# A helical minibinder for a Cardiobacterium hominis protein

The target was an NMCC_0638 family (lipo)protein from Cardiobacterium hominis, possibly a single domain of it.

Target sequence: MRKTLLPLLAILIGHNALAAHDADKQAEDFTNLYTNTCIEHLADLDQLREKLKDLQTLPADKAALFLAKEKGTAWIVPHPQGPFIIALMDNKDFCAVFAHRADAAQVEKQYLDAMNRAPKEFTVVKSEDETETVDGSESHKLSYQWQLPDNPRKPTFILTTSTDPKAGLQAYIIIATVTDEE

The site spanned several strands, flanked by short helical segments and loops. It was occupied by a 64-residue minibinder with three helices.

Starting binder sequence: MIESFEELEEAVEEAIERAYEESGDEELYERLIDLLFRLIISGPGFRQYRRFLRRLRRRRRRRR

Co-folded model of the target and the binder:
């Protein structure tokens, strides 16, 4: 009885553990990065700037490409399979994380899990789910908001993924506060 | 010997991983990172990101 149950549980656990060994480390580290930077410090991005101060920054001309005309900083986060980029705008509730390569399906699954772990007082609302093609390259955009009653300020989390290895960015997330227009 | 974009990217990624794992050769790592940066900004994914930024900026200007 006990020995029969133990072999069955071991087989099921071992099978699931072997399947989990195919997990994309880049996707996992991308998700951990934006969670532990952008999300954790969204209410006080100056704390995040202090946390990032010792990382290499992009030179101003390269950082401007990620910031367009906004003032801000972009950092390089080392990784064995290619670095991530973090971009913050000065005086804006804007935080973005970029990955050159990451498994799109795993990034999306982990993003959905992260969105549903909002603090309990928030309502989690899906606000976008679109496919877009640029120069023959397809991407998928998912957007979620965390909403409080009677608060027009809504943290918004916009994930874009691509399965196209030629995309240059297979994953990036933009985390910003959107304010309702009145 | 690099006959496709995928082969170029794989070669660059393998070289980055090797430089990261085998050395404190920061100069080689920095050069490989710069090459990877150029691949990022030339791709359609970055163009899509820039289009989004332009839309966001226009919304703010309209409100003023």
């Amino acid at each position: 009885m006990r020995k029969t149950l133990l072999p069955l549980l071991a087989i099921l656990i071992g099978h699931n553990a072997l399947a989990a060994h195919d997990a994309d480390k880049q996707a996992e580290d991308f998700t951990n990065l934006y969670t532990n930077t952008c999300i954790e410090h969204l209410a006080d991005l100056d704390q995040l700037r202090e946390k990032l101060k010792d990382l290499q920054t992009l030179p101003a001309d390269k950082a401007a490409l990620f910031l367009a005309k906004e003032k801000g900083t972009a950092w390089i986060v080392p990784h064995p399979q290619g670095p991530f980029i973090i971009a913050l705008m000065d005086n804006k509730d804007f935080c973005a994380v970029f990955a050159h390569r990451a498994d799109a399906a795993q990034v999306e699954k982990q993003y959905l899990d992260a969105m549903n772990r909002a603090p309990k007082e928030f309502t989690v609302v899906k606000s976008e789910d679109e496919t877009e093609t640029v120069d023959g390259s397809e991407s998928h955009k998912l957007s979620y908001q965390w909403q409080l009653p009677d608060n027009p300020r809504k943290p918004t989390f916009i994930l874009t993924t691509s399965t196209d290895p030629k995309a240059g960015l297979q994953a990036y997330i933009i985390i910003a506060t959107v304010t309702d227009e009145e | 010997m690099i006959e496709s974009f995928e082969e170029l990217e794989e070669a660059v990624e393998e070289a980055i991983e090797r430089a990261y794992e085998e050395s404190g050769d920061e100069e080689l790592y920095e050069r490989l990172i710069d090459l990877l940066f150029r691949l990022i900004i030339s791709g359609p994914g970055f163009r899509q990101y820039r289009r989004f930024l332009r839309r966001l900026r226009r919304r703010r200007r309209r409100r003023r």

All structures were models, and binding effects were predicted from them rather than measured. Each step made substitutions in the parent sequence, meaning the best binder up to that point.

## Helix 1 and the entrance to helix 3

The first step, E9K+E13R, was predicted to be unfavorable. Both binder glutamates had formed salt bridges with target R101, and E9 had also hydrogen-bonded to target H100. The variant could not be placed reliably, plausibly because two positive charges now faced an arginine.

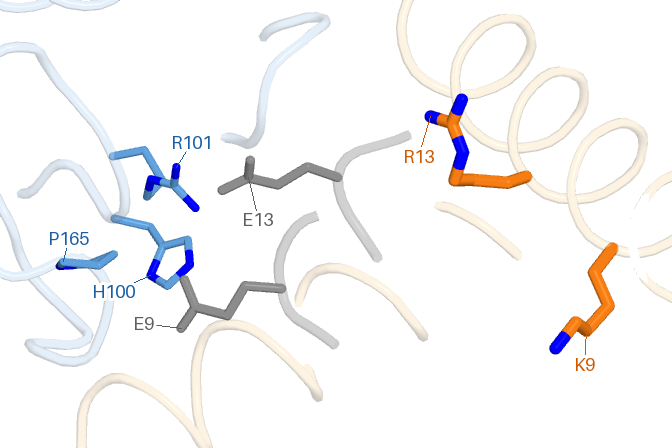
E9K+E13R on the parent's pose near target H100, R101 and P165, with old side chains gray, new ones orange and target residues blue. Throughout, dashed lines are the polar contacts of just the one model drawn; only those that persist from model to model count as bonds in the text.

For G43E+G45L+F46M, the computed effect on binding was unfavorable, and the binding mode was uncertain. Binder G43 had only grazed the target, but G45 had made a backbone hydrogen bond with target A167, and F46 had rested on target L65, F66 and L169. Crowding at the close backbone approach or loss of the ring could have been responsible.

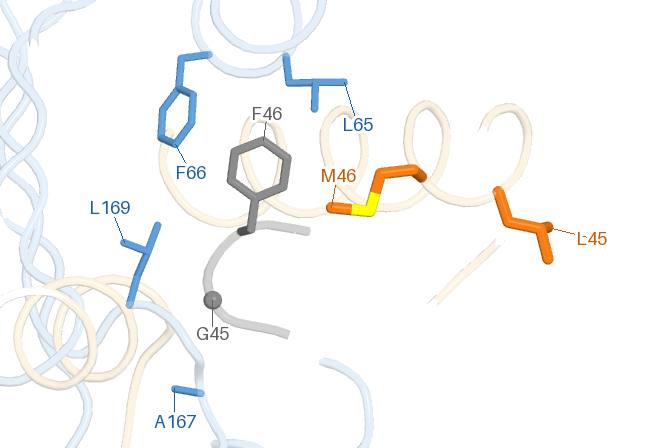
G45L+F46M on the parent's pose, beside target L65, F66, A167 and L169.

## Helices 2 and 3 and their adjoining loops

With I33Y+L53M, predicted association was favored over the parent sequence. Binder Y33 kept the isoleucine's contact with target P83 and added I76, while binder M53 kept target F94 and added A68. Broader nonpolar coverage may have outweighed hydrogen bonds lost elsewhere, though neither substitution was tested alone. Both were carried forward.

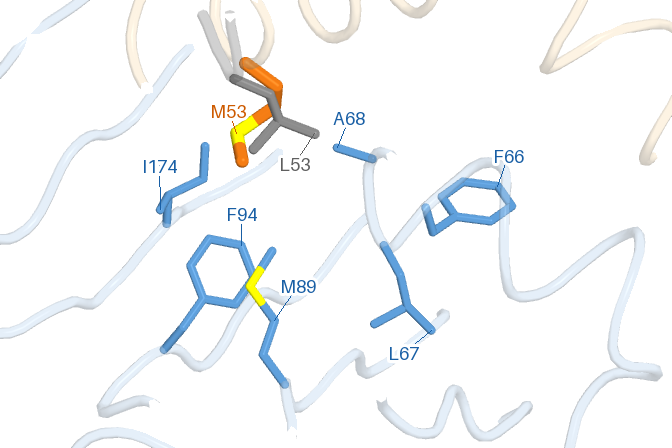
L53M among target F66, A68, M89 and F94.

E13M+I40L+G43F was predicted to be strongly unfavorable, and no dependable pose emerged. Methionine could not replace the salt bridge from binder E13 to target R101. Binder I40 had fitted against target F66, H100 and L169, where leucine's different branching may have been awkward, and F43 added bulk to the loop near target A167.

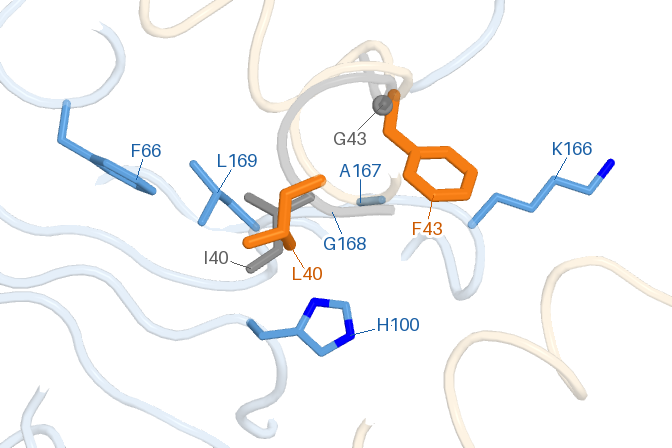
I40L+G43F near target F66, H100, A167 and L169.

The modelled effect of P44E+Q48E+F52K was also strongly unfavorable, leaving the placement unresolved. Binder P44 had lain against target V134, S137 and A167, Q48 had hydrogen-bonded to target E132 and Y172, and F52 had covered target K141, I158 and I174. The new charges probably suited this surface poorly, with glutamate facing an acid and lysine facing a base and two isoleucines.

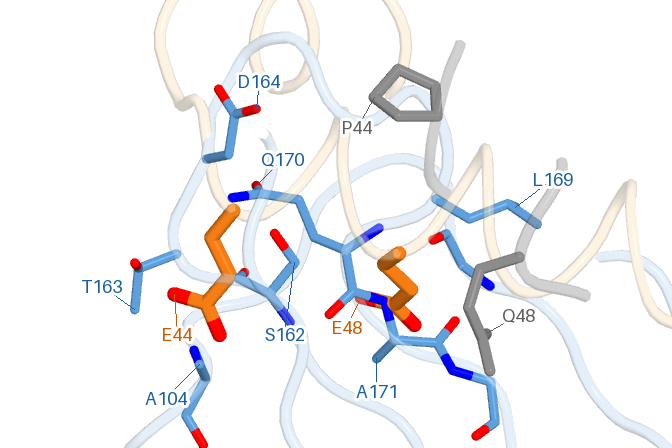
P44E+Q48E on the parent's pose, with target L169, Q170 and Y172 among the residues drawn.

For the binder carrying Y20Q+G43S+R61L, computed association was favored over the parent sequence, and the pose shifted. Binder Q20 gave up the tyrosine's contact with target P78, but S43 gained a hydrogen bond to the backbone of target A167. Binder L61 packed against target K92, where arginine had found no lasting partner. A small donor plausibly suited the loop, and leucine could lie along lysine's hydrocarbon stem. All three were retained.

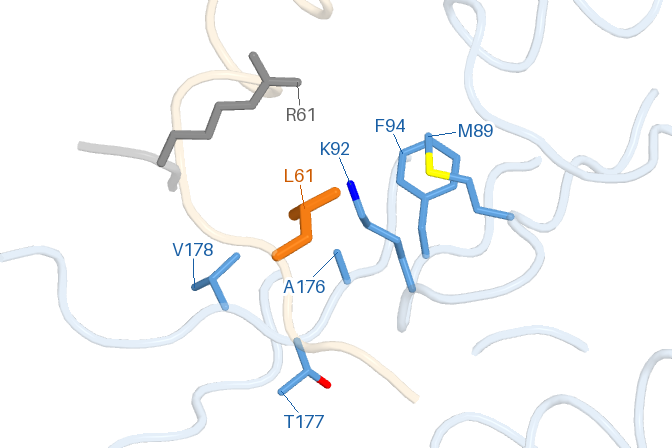
R61L near target K92, F94 and V178, with the old binder superimposed on the new pose.

## Helical side chains and the C-terminal tail

A11Y+E14Y+R51M had essentially no predicted effect. Binder positions 11 and 14 made no sustained target contact before or after, and position 51 only brushed target V134 in either form. The added hydrophobic groups apparently had little to cover, and the parent sequence was kept.

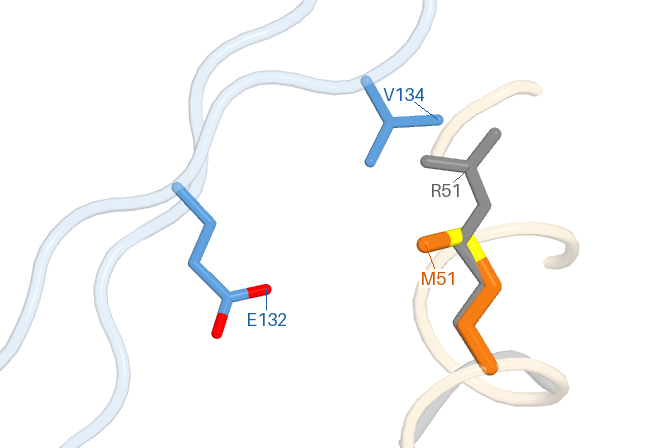
R51M beside target E132 and V134.

The computed effect of E7A+A11K was likewise null. Neither helix 1 position engaged the target, which probably explained why the change in charge mattered so little. These substitutions were not retained.

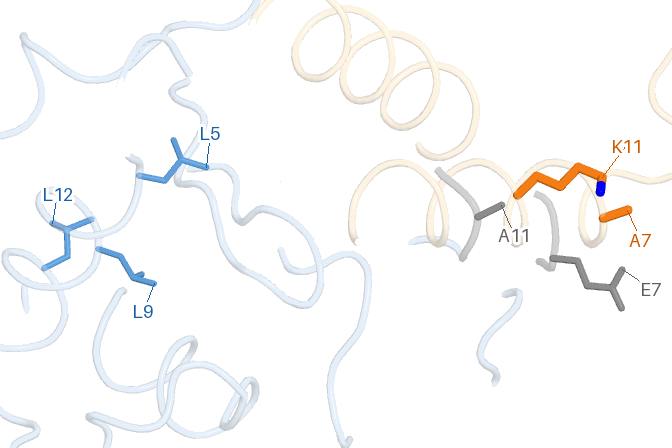
E7A+A11K with target L5, L9 and L12.

With E30Q+D34E+R62G, predicted association was on par with the parent sequence, which remained in place. Binder Q30 turned a marginal contact with target Q56 into a hydrogen bond, and E34 preserved the salt bridge to target K62. Binder G62 lost the arginine's packing and backbone bonds around target D93 and T177, but also its positive charge near target R153. Gains and losses may have cancelled.

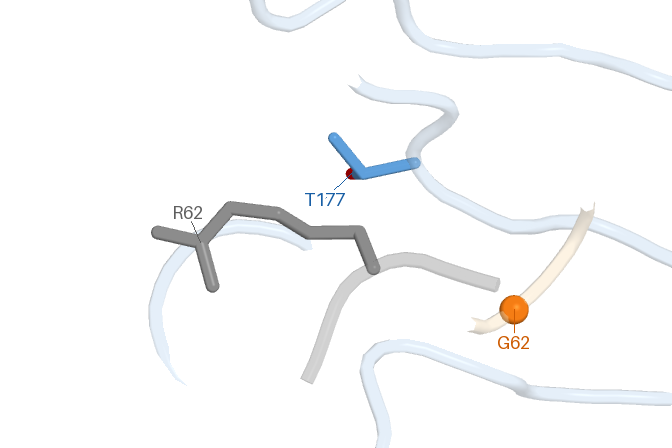
R62G near target T177, with the old binder superimposed on the new pose.

E17F+R64Y made no appreciable difference to modelled binding and was set aside. Binder F17 packed on target P80, which the glutamate had scarcely reached. Binder Y64 only skimmed target T177 and V178, whereas the arginine had lain against target N91, K92 and D93 and paired with D46. Either the changes offset each other or those tail contacts were worth little.

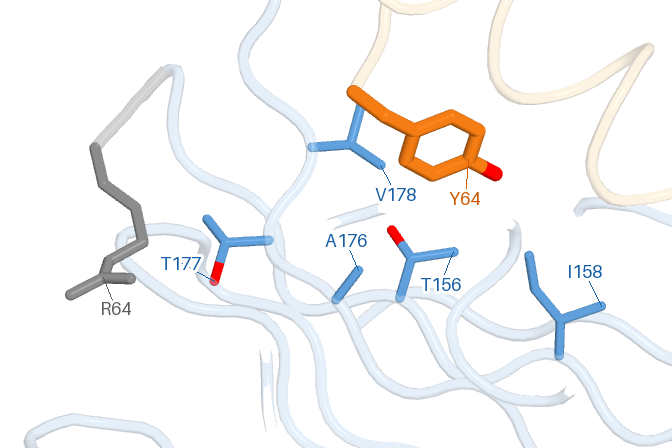
R64Y near target A176, T177 and V178, with the old binder superimposed on the new pose.

## The surface around target P83 and R101

The predicted effect of E9Q+E30Q+L36F was strongly favorable. Binder Q9 exchanged its salt bridge to target R101 for a hydrogen bond to the backbone of target P165, and Q30 bonded to target Q56. Binder F36 kept the leucine's contacts with target P83 and H100 and reached I85, which binder F37 relinquished. Binder I16 and Q20 also settled onto the target loop at P80 to G82.

E30Q had earlier formed the same bond without a net gain, suggesting that Q9 or the larger ring mattered more, although the contributions were not separated. All three entered the parent sequence.

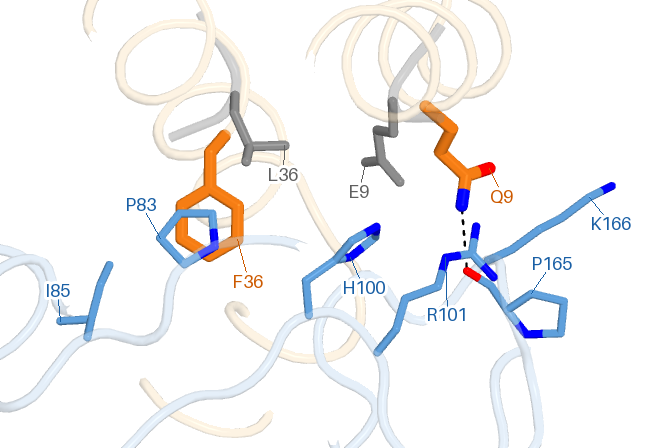
E9Q+L36F among target P83, I85, H100, R101 and P165.

For Q9L+F37V+M53L, computed association was strongly disfavored relative to the parent sequence. Binder L9 touched target H100 but lost the bond to P165. Binder V37 reached target L58 and K62 but left L65 and F66, which the phenylalanine had covered. Binder L53 retained target A68 and F94 and added L67. The lost ring and hydrogen bond seemed the likelier causes, along with helix 1 releasing contacts at the target P80 loop.

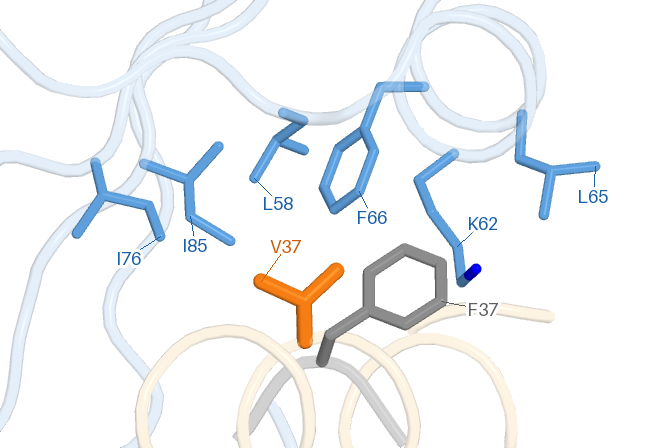
F37V near target L58, K62, L65 and F66.

E13Q+R55N was predicted to be strongly unfavorable. Binder Q13 still hydrogen-bonded to target R101 but could not form a salt bridge, while position 55 had no persistent contact in either form. Since E9 was already gone, losing the remaining acidic partner of R101 was a plausible explanation, though an indirect effect of N55 could not be excluded.

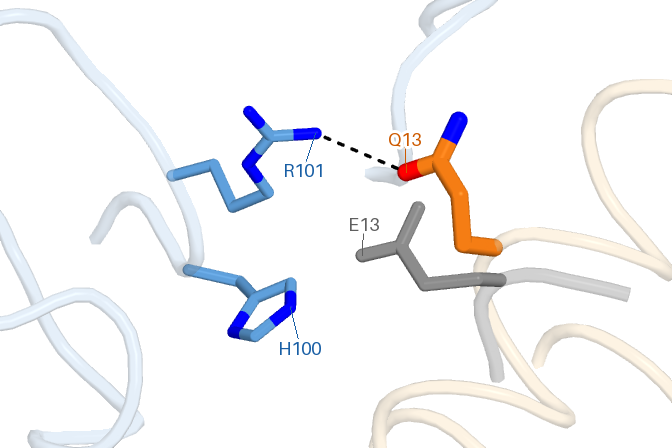
E13Q beside target H100 and R101.

## The aromatic side chains and their neighbors

The modelled effect of F5W+F36Y+Y49R was strongly unfavorable, with no trustworthy placement. Binder F5 had leaned on target K166, and F36 on target P83, I85 and H100. Binder Y49 had packed among target F66, F98, Y172 and I174 and hydrogen-bonded to the backbone of F66. Putting arginine into that aromatic pocket was probably the most disruptive change, although it was not isolated.

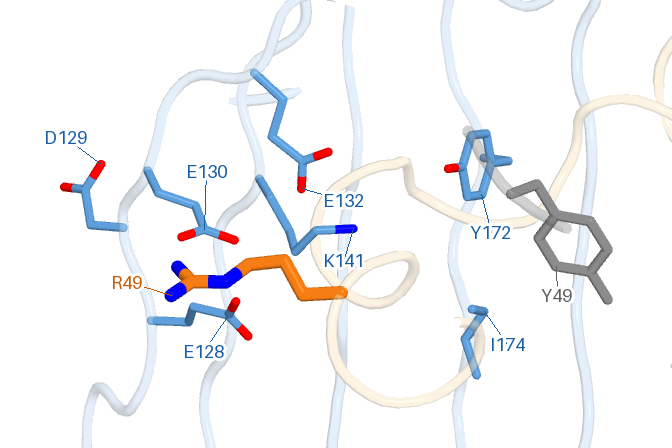
Y49R on the parent's pose, near target E132, K141, Y172 and I174.

With Q20A+M53L, predicted association fell far below that of the parent sequence. Binder A20 was too short to keep the glutamine's packing and hydrogen bond at target P80. Binder L53 again touched target L67, A68 and F94, so its contacts revealed no obvious defect. The lost loop bond may have mattered, but the contacts did not fully explain so large a decline.

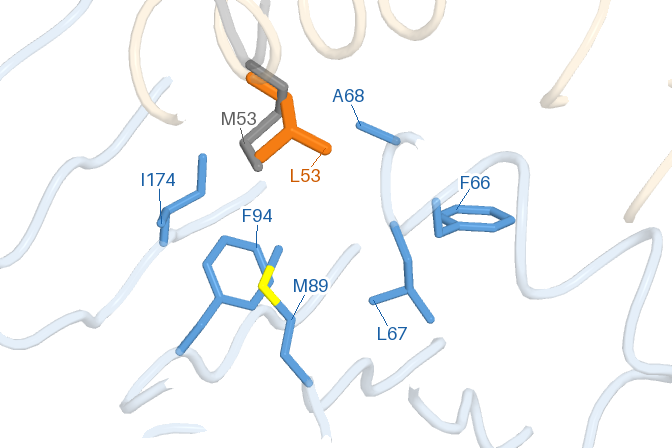
M53L among target L67, A68, M89 and F94.

S43D+F52V+L61H was computed to be strongly unfavorable, and its pose was uncertain. Aspartate could not donate the hydrogen bond that binder S43 had made to the backbone of target A167. Valine offered less surface than binder F52 for target I158 and I174, and histidine replaced the leucine lying against target K92. Any of these could have contributed.

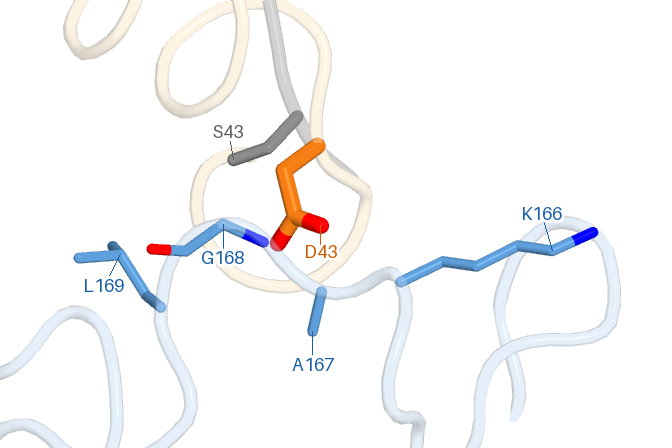
S43D beside target K166, A167, G168 and L169.

The predicted effect of Q30E+F36Y+F37V was strongly unfavorable. Binder E30 lost the hydrogen bond to target Q56, and Y36 touched target G82, P83 and H100 but no longer I85. Binder V37 contacted only target L58, abandoning K62, L65 and F66. Helix 2 thus appeared to cover the nonpolar surface less completely.

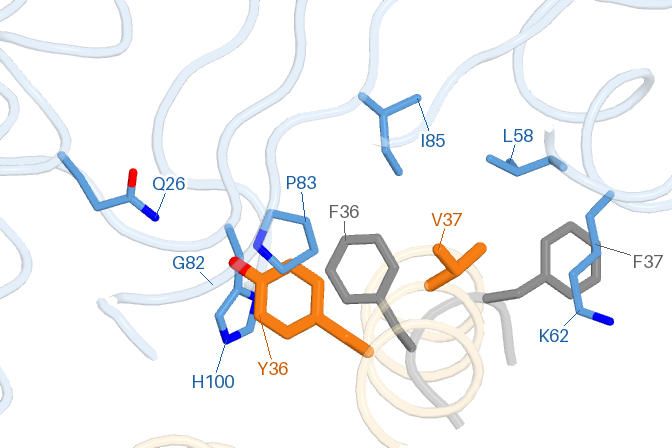
F36Y+F37V near target L58, K62, P83, I85 and H100.

## What the target asked of a binder

The best design carried E9Q+Y20Q+E30Q+I33Y+L36F+G43S+L53M+R61L. It was predicted to bind far better than the starting binder, with a confidently modelled interface.

Final binder sequence: MIESFEELQEAVEEAIERAQEESGDEELYQRLYDLFFRLIISSPGFRQYRRFMRRLRRRRLRRR

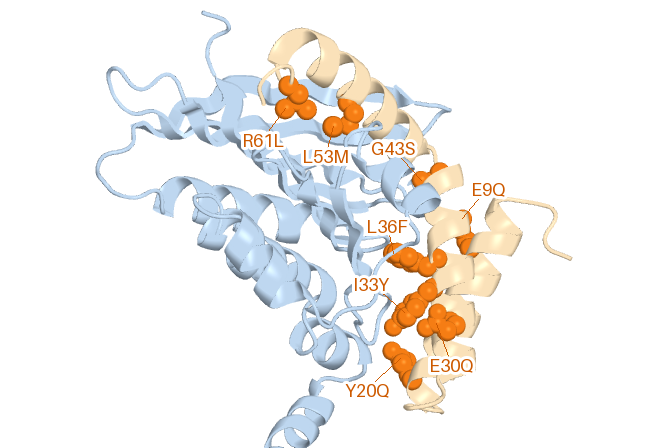
The final complex, with the target pale blue, the binder pale orange and side chains that differ from the start as orange spheres.

The predictions favored a broad hydrophobic center, although grouped substitutions left each residue's share uncertain. Binder F37, I40 and F46 covered the patch formed by target L65, F66 and L169, while binder Y33 and F36 flanked target P83. On helix 3, the favored set was aromatic Y49 and F52 against the target strands around I174, with flexible M53 at target F94.

Around this center, the models preferred an acid at binder position 13 for target R101, and glutamines at 9, 20 and 30 for target P165, P80 and Q56. They also favored small residues, binder S43 and G45, against the backbone of target A167. Binder positions 7, 11, 14 and 51 tolerated the changes tried.

The predictions argued against positive charge facing target R101, bulky or acidic residues at binder position 43, new charges on the packing face of helix 3, and valine in place of binder F37 or F52.